User: The target is the Cupin 2 conserved barrel domain protein from Kineococcus.

Target sequence: MGTGRARPAQEFAEPAGPWVPAPAPARGVWNRVLGGEGDDAALLQRYEPGGTSGTEVLRHEHWEEVYVLSGALTDLTSGVVATAGTYAFRPPGMPHGPYRSEGGWEALVTTCPAAATTRPAAAD

Starting nanobody, numbered sequentially: QVQLQESGGGLVQPGGSLRLSCAASGTTLSLDSTGWYRQAPGKERELVASISSYGIPKYAESVEGRFTISRDNVKNTLYLQMNSLKPEDTAMYYCRDKLSKSWGQGTQVTVSS

Predicted structure:
């Protein structure tokens, strides 16, 4: 997990925010923000039965953790199936996916900005 | 390598609005972690707004409530809607793709009477 978070403190509460469709090209994938902003956030992610991230390998410029709550998600590159109770930790830039879930899947996802600031000096 | 092209800048009066666009080419995944930065003369480049691969925005305090970042992943285009513009928003505005660390050429925004 990175540093420099300005996230407000939050006690135990039911998730309140809406489920929002994941950005294209994902289909049948939904995100629900639990807290935070930008690359410094926690969210629930849900795949409907038949949901997919698309056909391309994913990469993100952030640290990422995933803890699987239910269902099964298949990494279409490696063939690995992520099921409840399994965990992934991804450093910035790590290739992963694409994914599909035949029966549905849900996980807790947390992201943290890369250690270096994204605000460079002039004329970089 | 990602190629970025900003557009939509111009001269506006205080209180006016502009919509900036940043078109990306090269790789379709490069817009997953992208943002808008600005640089006024004699000052360091600063973050204005960013949007995560999950679609979660972040704003500088000075623009929150006035600017809205959005992204169209199909068109590989990042947008910045700027409302209630103030003279202190005058700057060259750049988009950046965090993953490739690429910058665009910039588009000038000038807010003056």
């Amino acid at each position: 997990m990175g540093t420099g978070r300005a996230r407000p403190a939050q006690e135990f509460a039911e998730p309140a925010g809406p489920w929002v469709p994941a950005p294209a090209p994902a289909r049948g994938v939904w995100n629900r923000v639990l807290g935070g902003e930008g690359d410094d956030a926690a969210l629930l992610q849900r795949y409907e039965p038949g949901g997919t991230s698309g056909t391309e390998v994913l990469r993100h410029e952030h640290w990422e953790e995933v803890y699987v709550l239910s269902g099964a998600l298949t990494d279409l590159t490696s063939g690995v199936v992520a099921t409840a109770g399994t965990y992934a930790f991804r450093p910035p830039g790590m290739p992963h996916g694409p994914y599909r879930s035949e029966g549905g899947w849900e996980a807790l996802v947390t992201t943290c900005p890369a250690a270096a600031t994204t605000r460079p000096a002039a004329a970089d | 390598q990602v190629q970025l092209q900003e557009s939509g800048g111009g001269l506006v009066q205080p209180g006016g609005s502009l919509r900036l666009s940043c078109a990306a080419s090269g790789t379709t995944l490069s817009l997953d972690s992208t943002g808008w930065y600005r640089q006024a003369p004699g000052k360091e480049r600063e973050l204005v707004a960013s949007i995560s691969s999950y679609g979660i925005p972040k704003y500088a305090e000075s623009v929150e409530g006035r600017f809205t970042i959005s992204r169209d992943n199909v068109k590989n285009t990042l947008y910045l809607q700027m409302n209630s513009l103030k003279p202190e928003d005058t700057a060259m505005y750049y988009c950046r793709d965090k993953l490739s660390k690429s910058w665009g050429q910039g588009t000038q925004v000038t807010v003056s009477s």

Reply: Every structure and every effect on binding described here comes from computation, not from experiment.

User: Classify the predicted effect on affinity of the binder edits Leu29 to Val and Ser52 to Tyr: enhancing, neutral or detrimental?

Reply: Strongly detrimental. The complex can no longer be modelled reliably. Leu29 has no stable target contact, while Ser52, in CDR2, lies against the target's Gly38 and Asp39. A bulky ring may not fit there, though the paired edits leave the cause uncertain.

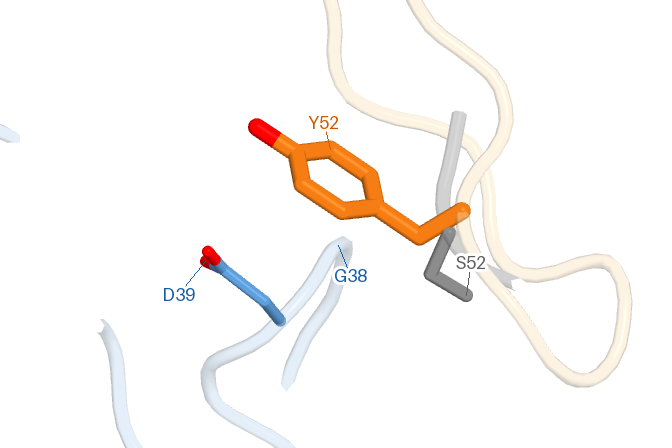
Ser52 to Tyr near Gly38 and Asp39, with the old side chain gray, the new one orange and target residues blue. Here and below, any dashes link polar atoms that lie close in one sampled model; the text follows the consensus of the predictions, so the two can differ.

User: For predicted binding, is Ser53 to Tyr an upgrade or a downgrade?

Reply: An upgrade, making this candidate the incumbent. Serine hydrogen-bonds to the target's His60. In a shifted pose, tyrosine gives up that bond but rests against both His60 and Pro23. Its broad ring probably gains more from covering these two rings than it loses with the bond.

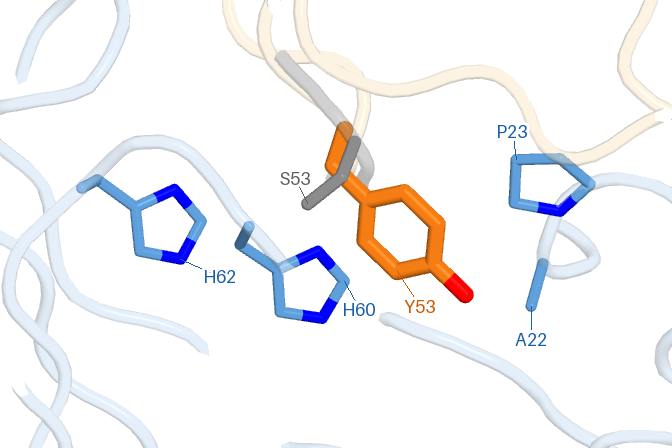
Ser53 to Tyr with the target's Pro23, His60 and His62.

User: How do Thr28 to Arg and Leu29 to Phe look for binding?

Reply: Unremarkable, with predicted binding about unchanged, so neither is kept. Thr28 touches the target's Glu56, but neither new CDR1 side chain holds a lasting contact. Even arginine finds no salt bridge, suggesting these positions contribute little.

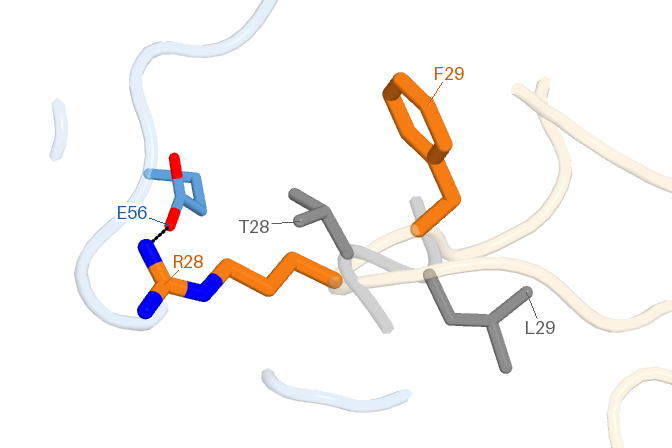
Thr28 to Arg and Leu29 to Phe with the target's Glu56.

User: With Lys98 to Thr, does the binder become less sticky?

Reply: No, it is predicted to be about equally sticky, and Lys98 stays. This CDR3 lysine forms a salt bridge with the target's Asp39 and leans on Glu61, whereas threonine only grazes Glu61. The bridge seems dispensable, perhaps because pairing charges barely repays stripping away their water.

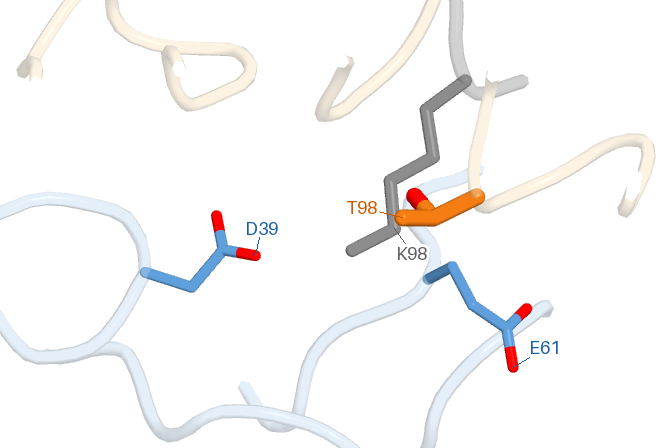
Lys98 to Thr with the target's Asp39 and Glu61.

User: After Tyr54 to Ile and Ile56 to Asn, does the binder attach better?

Reply: No, it is predicted to attach less well, so the incumbent stands. Tyr54 lies against the target's Asn31, Leu43, Glu64, Val109 and Thr111, hydrogen-bonding to Glu64. Isoleucine reaches only Asn31 and Leu43. Asn56 still meets the target's Val33 and Glu37 and bonds to the Gly38 backbone, but loses Ala41 as the pose moves. Either edit could cost hydrophobic burial.

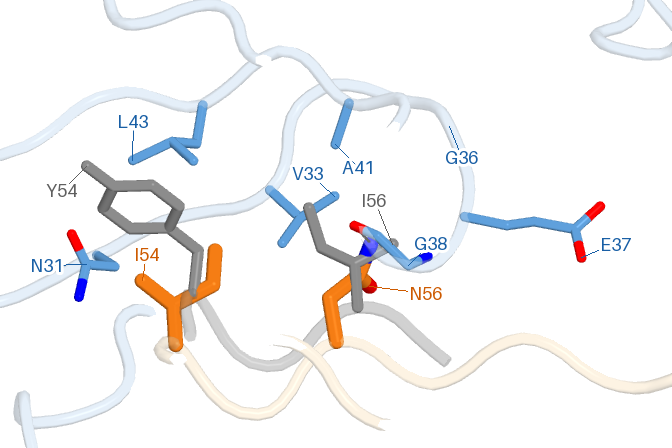
Tyr54 to Ile and Ile56 to Asn with the target's Asn31, Val33, Glu37, Gly38, Ala41 and Leu43.

User: Is Tyr54 to Gln expected to increase affinity?

Reply: No; a decrease is expected, and Tyr54 stays. Glutamine preserves the hydrogen bond to the target's Glu64 and the contact with Leu43, but loses Asn31, Val109 and Thr111. This single edit suggests the bond is insufficient without a ring filling the space between those strand residues.

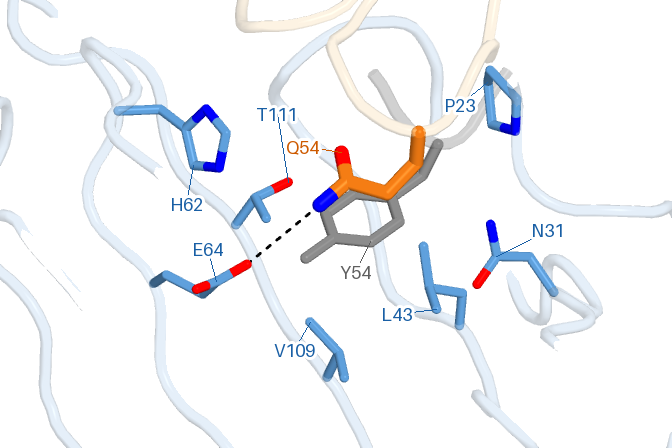
Tyr54 to Gln with the target's Asn31, Leu43, Glu64, Val109 and Thr111.

User: Are Tyr53 to Ser and Leu99 to Arg together enhancing, neutral or detrimental?

Reply: Detrimental to predicted affinity, so both are dropped. The pose shifts, and serine recovers its hydrogen bond to the target's His60 but leaves Pro23. Leu99 touches the target's Arg59 and Glu61; arginine retains only Glu61, without a salt bridge. Undoing the earlier gain at 53 could explain this, though Arg99 may contribute.

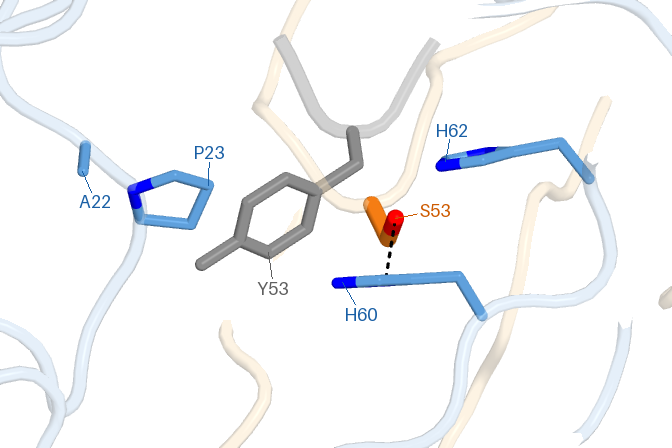
Tyr53 to Ser with the target's Pro23, His60 and His62.

User: Is Lys58 to Thr an upgrade or a downgrade?

Reply: A predicted downgrade, so Lys58 remains. Lysine rests on the target's Glu37, and threonine adds a hydrogen bond there and a contact with Gly38. However, the binder shifts: its Leu99 leaves the target's Glu61 and its Asp32 approaches that acid. Repulsion, or losing a positive charge beside an acidic loop, may outweigh the new bond.

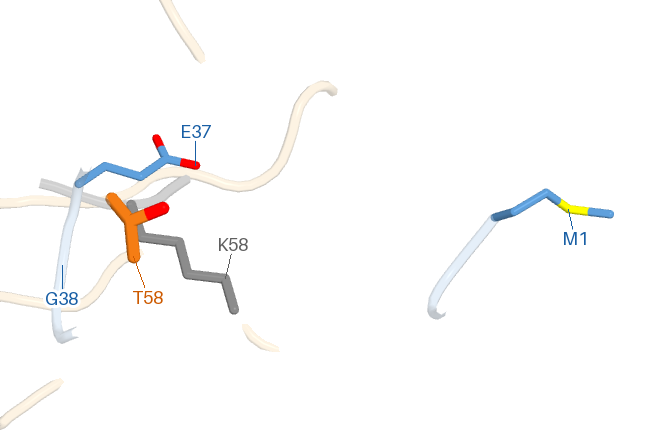
Lys58 to Thr with the target's Glu37 and Gly38.

User: How do Tyr53 to Ile and Tyr54 to Lys look?

Reply: Very poor; predicted binding deteriorates sharply, and the incumbent holds. Ile53 keeps the target's His60 but loses Pro23. Lys54 makes a salt bridge with Glu64 and a backbone hydrogen bond to Asn31, yet leaves Leu43 and Val109 in a shifted pose. A charge pair apparently cannot make up for removing both rings.

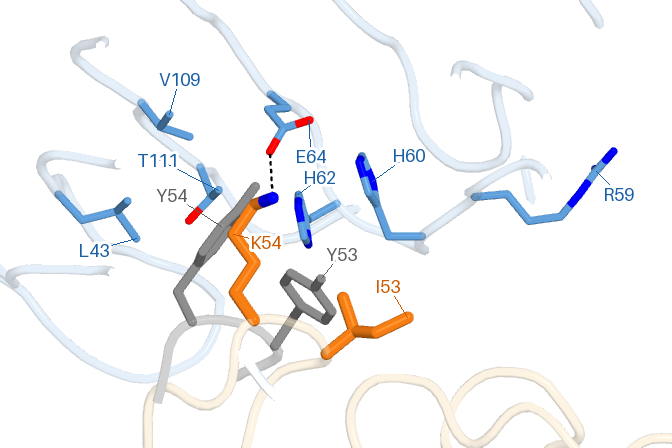
Tyr53 to Ile and Tyr54 to Lys with the target's Leu43, His60, Glu64, Val109 and Thr111.

User: Does Leu99 to Gln make the binder less sticky?

Reply: No, modelled stickiness is about the same, and the edit is set aside. Glutamine loses leucine's contact with the target's Arg59 and just brushes Glu61, so that packing seems to matter little. The binder's Asp32 again nears Glu61, which suggests this approach alone need not be costly.

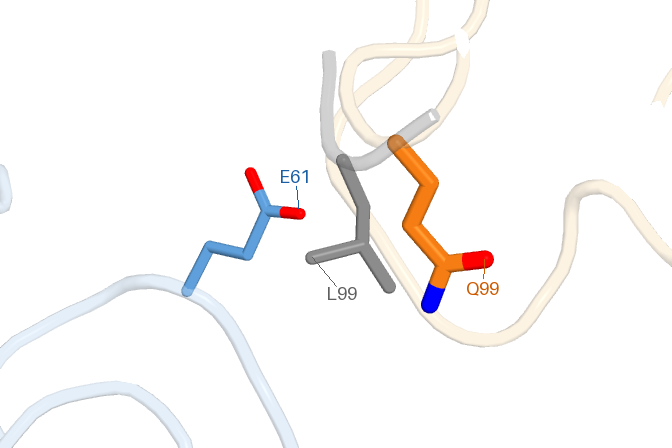
Leu99 to Gln near the target's Glu61, with the old binder laid onto the new pose.

User: Does the binder attach better after Tyr54 to Thr and Leu99 to Val?

Reply: No, it is predicted to attach far less well, and neither edit survives. With no dependable pose, the new contacts are unknown. Since position 99 tolerates glutamine, the likelier cause is threonine being too short to span the target's Leu43, Val109 and Glu64 as Tyr54 does.

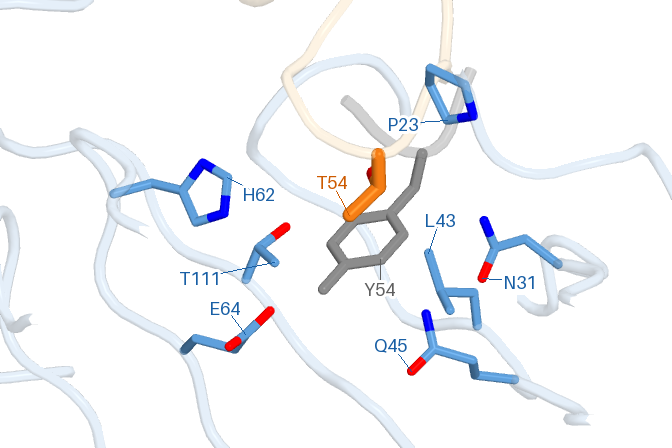
Tyr54 to Thr with the target's Asn31, Leu43, Glu64 and Thr111.

User: Are Thr28 to Tyr and Ile56 to Leu expected to increase affinity?

Reply: No; a decrease is expected, leaving the incumbent in place. Tyr28 loses threonine's contact with the target's Glu56. Leu56 keeps the target's Val33, Glu37 and Gly38, but loses Ala41 and the backbone hydrogen bond to Gly38. Position 28 looked tolerant earlier, so isoleucine's branching near the backbone may be what matters.

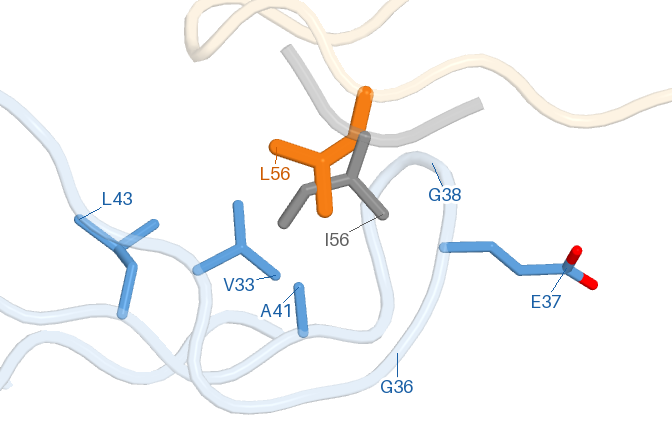
Ile56 to Leu with the target's Val33, Glu37, Gly38 and Ala41.

User: Classify Ser52 to Gly with Lys98 to Asp: enhancing, neutral or detrimental?

Reply: Enhancing, by prediction, and both enter the incumbent. Gly52 only skims the target's Gly38 and Asp39, and Asp98 replaces the Asp39 salt bridge with a like-charge encounter. But the pose changes: the binder's Tyr53 gains a backbone hydrogen bond to Asp39 and a contact with His62, while its Lys101 pairs with Glu61. Glycine may make room for this arrangement, though neither edit can be credited alone.

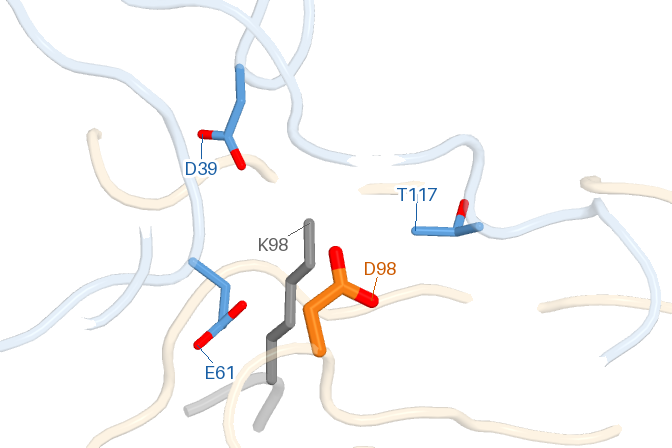
Lys98 to Asp with the target's Asp39, Glu61 and Thr117.

User: Is Thr34 to Asn an upgrade or a downgrade?

Reply: A downgrade in predicted binding, so Thr34 stays. Neither side chain at this CDR1 position steadily touches the target. Elsewhere, the binder's Glu44 pairs with the target's Arg119, and its Asp32 nears Glu61. The contacts do not clearly explain the loss.

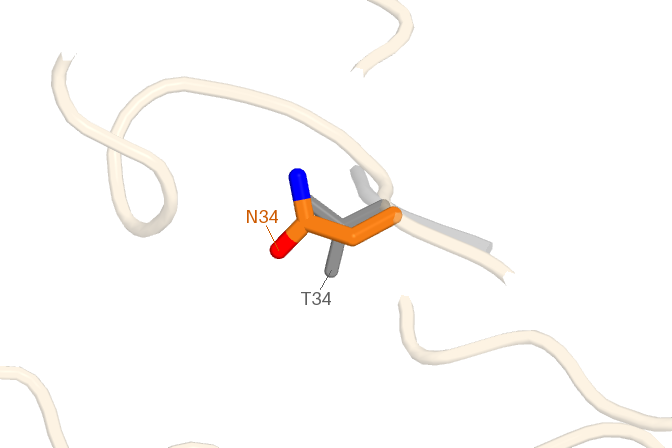
Thr34 to Asn, with no target residue close enough to draw.

User: How do Pro57 to Leu and Asp98 to Gly look?

Reply: Promising: predicted binding improves, and both are carried forward. Leu57 keeps proline's backbone hydrogen bond with the target's Gly38. Gly98 removes the negative charge beside Asp39 and scarcely meets Glu61. The binder's Arg96 replaces Lys101 as Glu61's salt-bridge partner, and its Leu31 reaches the target's Pro25. Relieved repulsion is plausible, but Leu57 may also help.

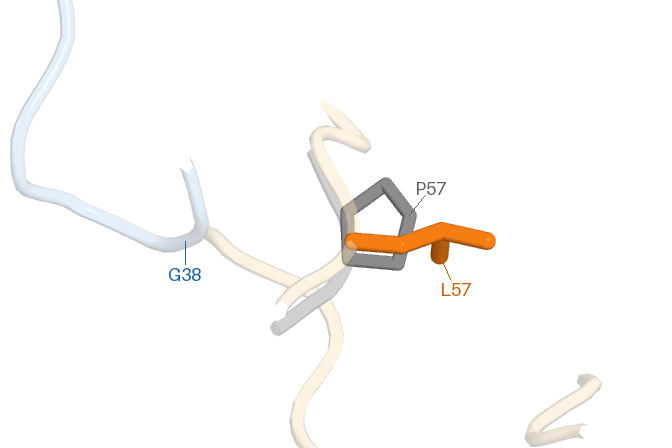
Pro57 to Leu with the target's Gly38.

User: With Leu31 to Lys and Leu99 to Tyr, does the binder become less sticky?

Reply: No, it is predicted to become stickier, giving a new incumbent. Lys31 leaves the target's Pro25 and only grazes Glu56, while Tyr99 gives up leucine's contacts with Arg59 and His60. The benefit may be indirect: the binder's Asp32 regains its contact with His60 and a hydrogen bond to the Glu61 backbone, both lost in the previous candidate, although it also nears Asp39.

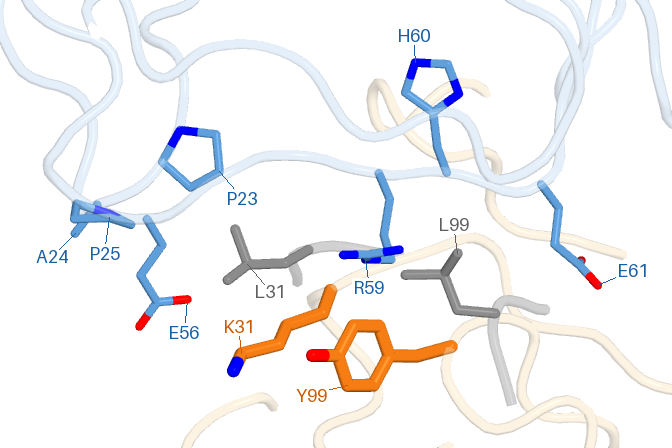
Leu31 to Lys and Leu99 to Tyr with the target's Pro25, Glu56, Arg59 and His60.

User: After Tyr54 to Phe and Gly98 to Phe, does the binder attach better?

Reply: No, it attaches less well in the prediction, and neither is kept. Phe54 still covers the target's Leu43, Val109 and Thr111 but lacks the hydroxyl that bonds to Glu64. Phe98 settles against Glu61, and the binder loses both Arg96's salt bridge there and Tyr37's hydrogen bond to the target's Thr117. Either edit could be responsible.

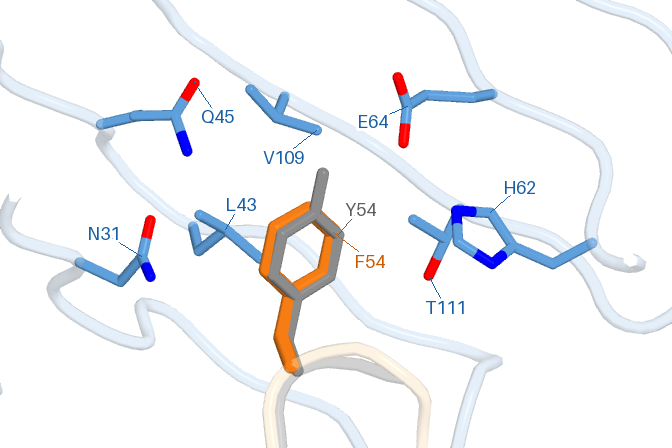
Tyr54 to Phe with the target's Leu43, Glu64, Val109 and Thr111.

User: Are Asp32 to Glu and Gly52 to Asn expected to increase affinity?

Reply: No; a large decrease is expected, so the incumbent stays. Glu32 adds a hydrogen bond to the target's His60, and Asn52 bonds to Asp39 and the Gly38 backbone. Yet the binder's Tyr53 loses Asp39 and His62, and its Tyr37 loses Thr117. The larger side chains may make their bonds at the expense of a better overall fit.

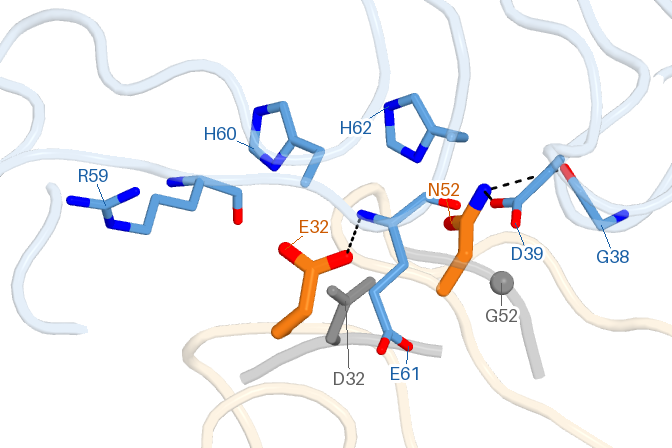
Asp32 to Glu and Gly52 to Asn with the target's Gly38, Asp39, His60 and Glu61.

User: Which design is best overall?

Reply: The incumbent carrying Lys31, Gly52, Tyr53, Leu57, Gly98 and Tyr99. Its interface is confidently modelled, and its predicted binding is far better than the starting nanobody's.

Final sequence: QVQLQESGGGLVQPGGSLRLSCAASGTTLSKDSTGWYRQAPGKERELVASIGYYGILKYAESVEGRFTISRDNVKNTLYLQMNSLKPEDTAMYYCRDGYSKSWGQGTQVTVSS

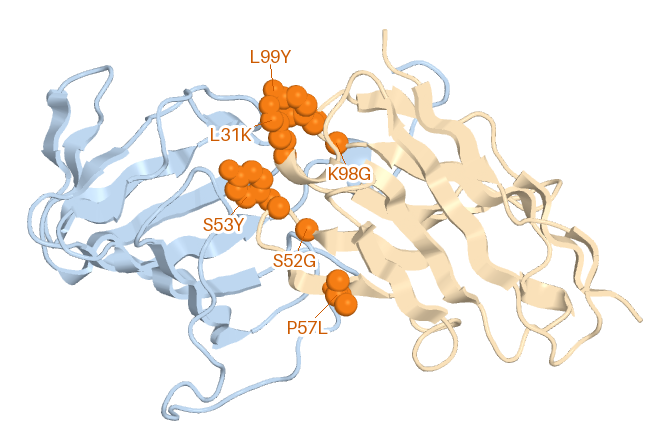
The whole final complex, with the target pale blue, the binder pale orange and side chains that differ from the start as orange spheres.

User: What does this target want from a binder?

Reply: The predictions favor an interface centered on CDR2. Tyrosine at 54 offers a ring for the target's Leu43, Val109 and Thr111 and a hydroxyl for Glu64; every candidate replacing it fares worse. Tyrosine at 53 covers His60 and His62. Isoleucine at 56 fits against the target's Val33, the backbones of 56 and 57 bond to Gly38, and lysine at 58 lies along Glu37.

In support, the binder's Asp32 holds the target's His60 and Glu61 backbone, Arg96 pairs with Glu61, and framework residues Tyr37, Arg45 and Trp103 rest on Pro120. Binder positions 28, 29, 98 and 99 appear more forgiving.

The predictions favor keeping 52 tiny and 98 small and uncharged, though that evidence comes largely from paired edits. They argue against replacing Thr34 with asparagine, removing either CDR2 tyrosine, or adding hydrogen bonds and salt bridges at the expense of close packing.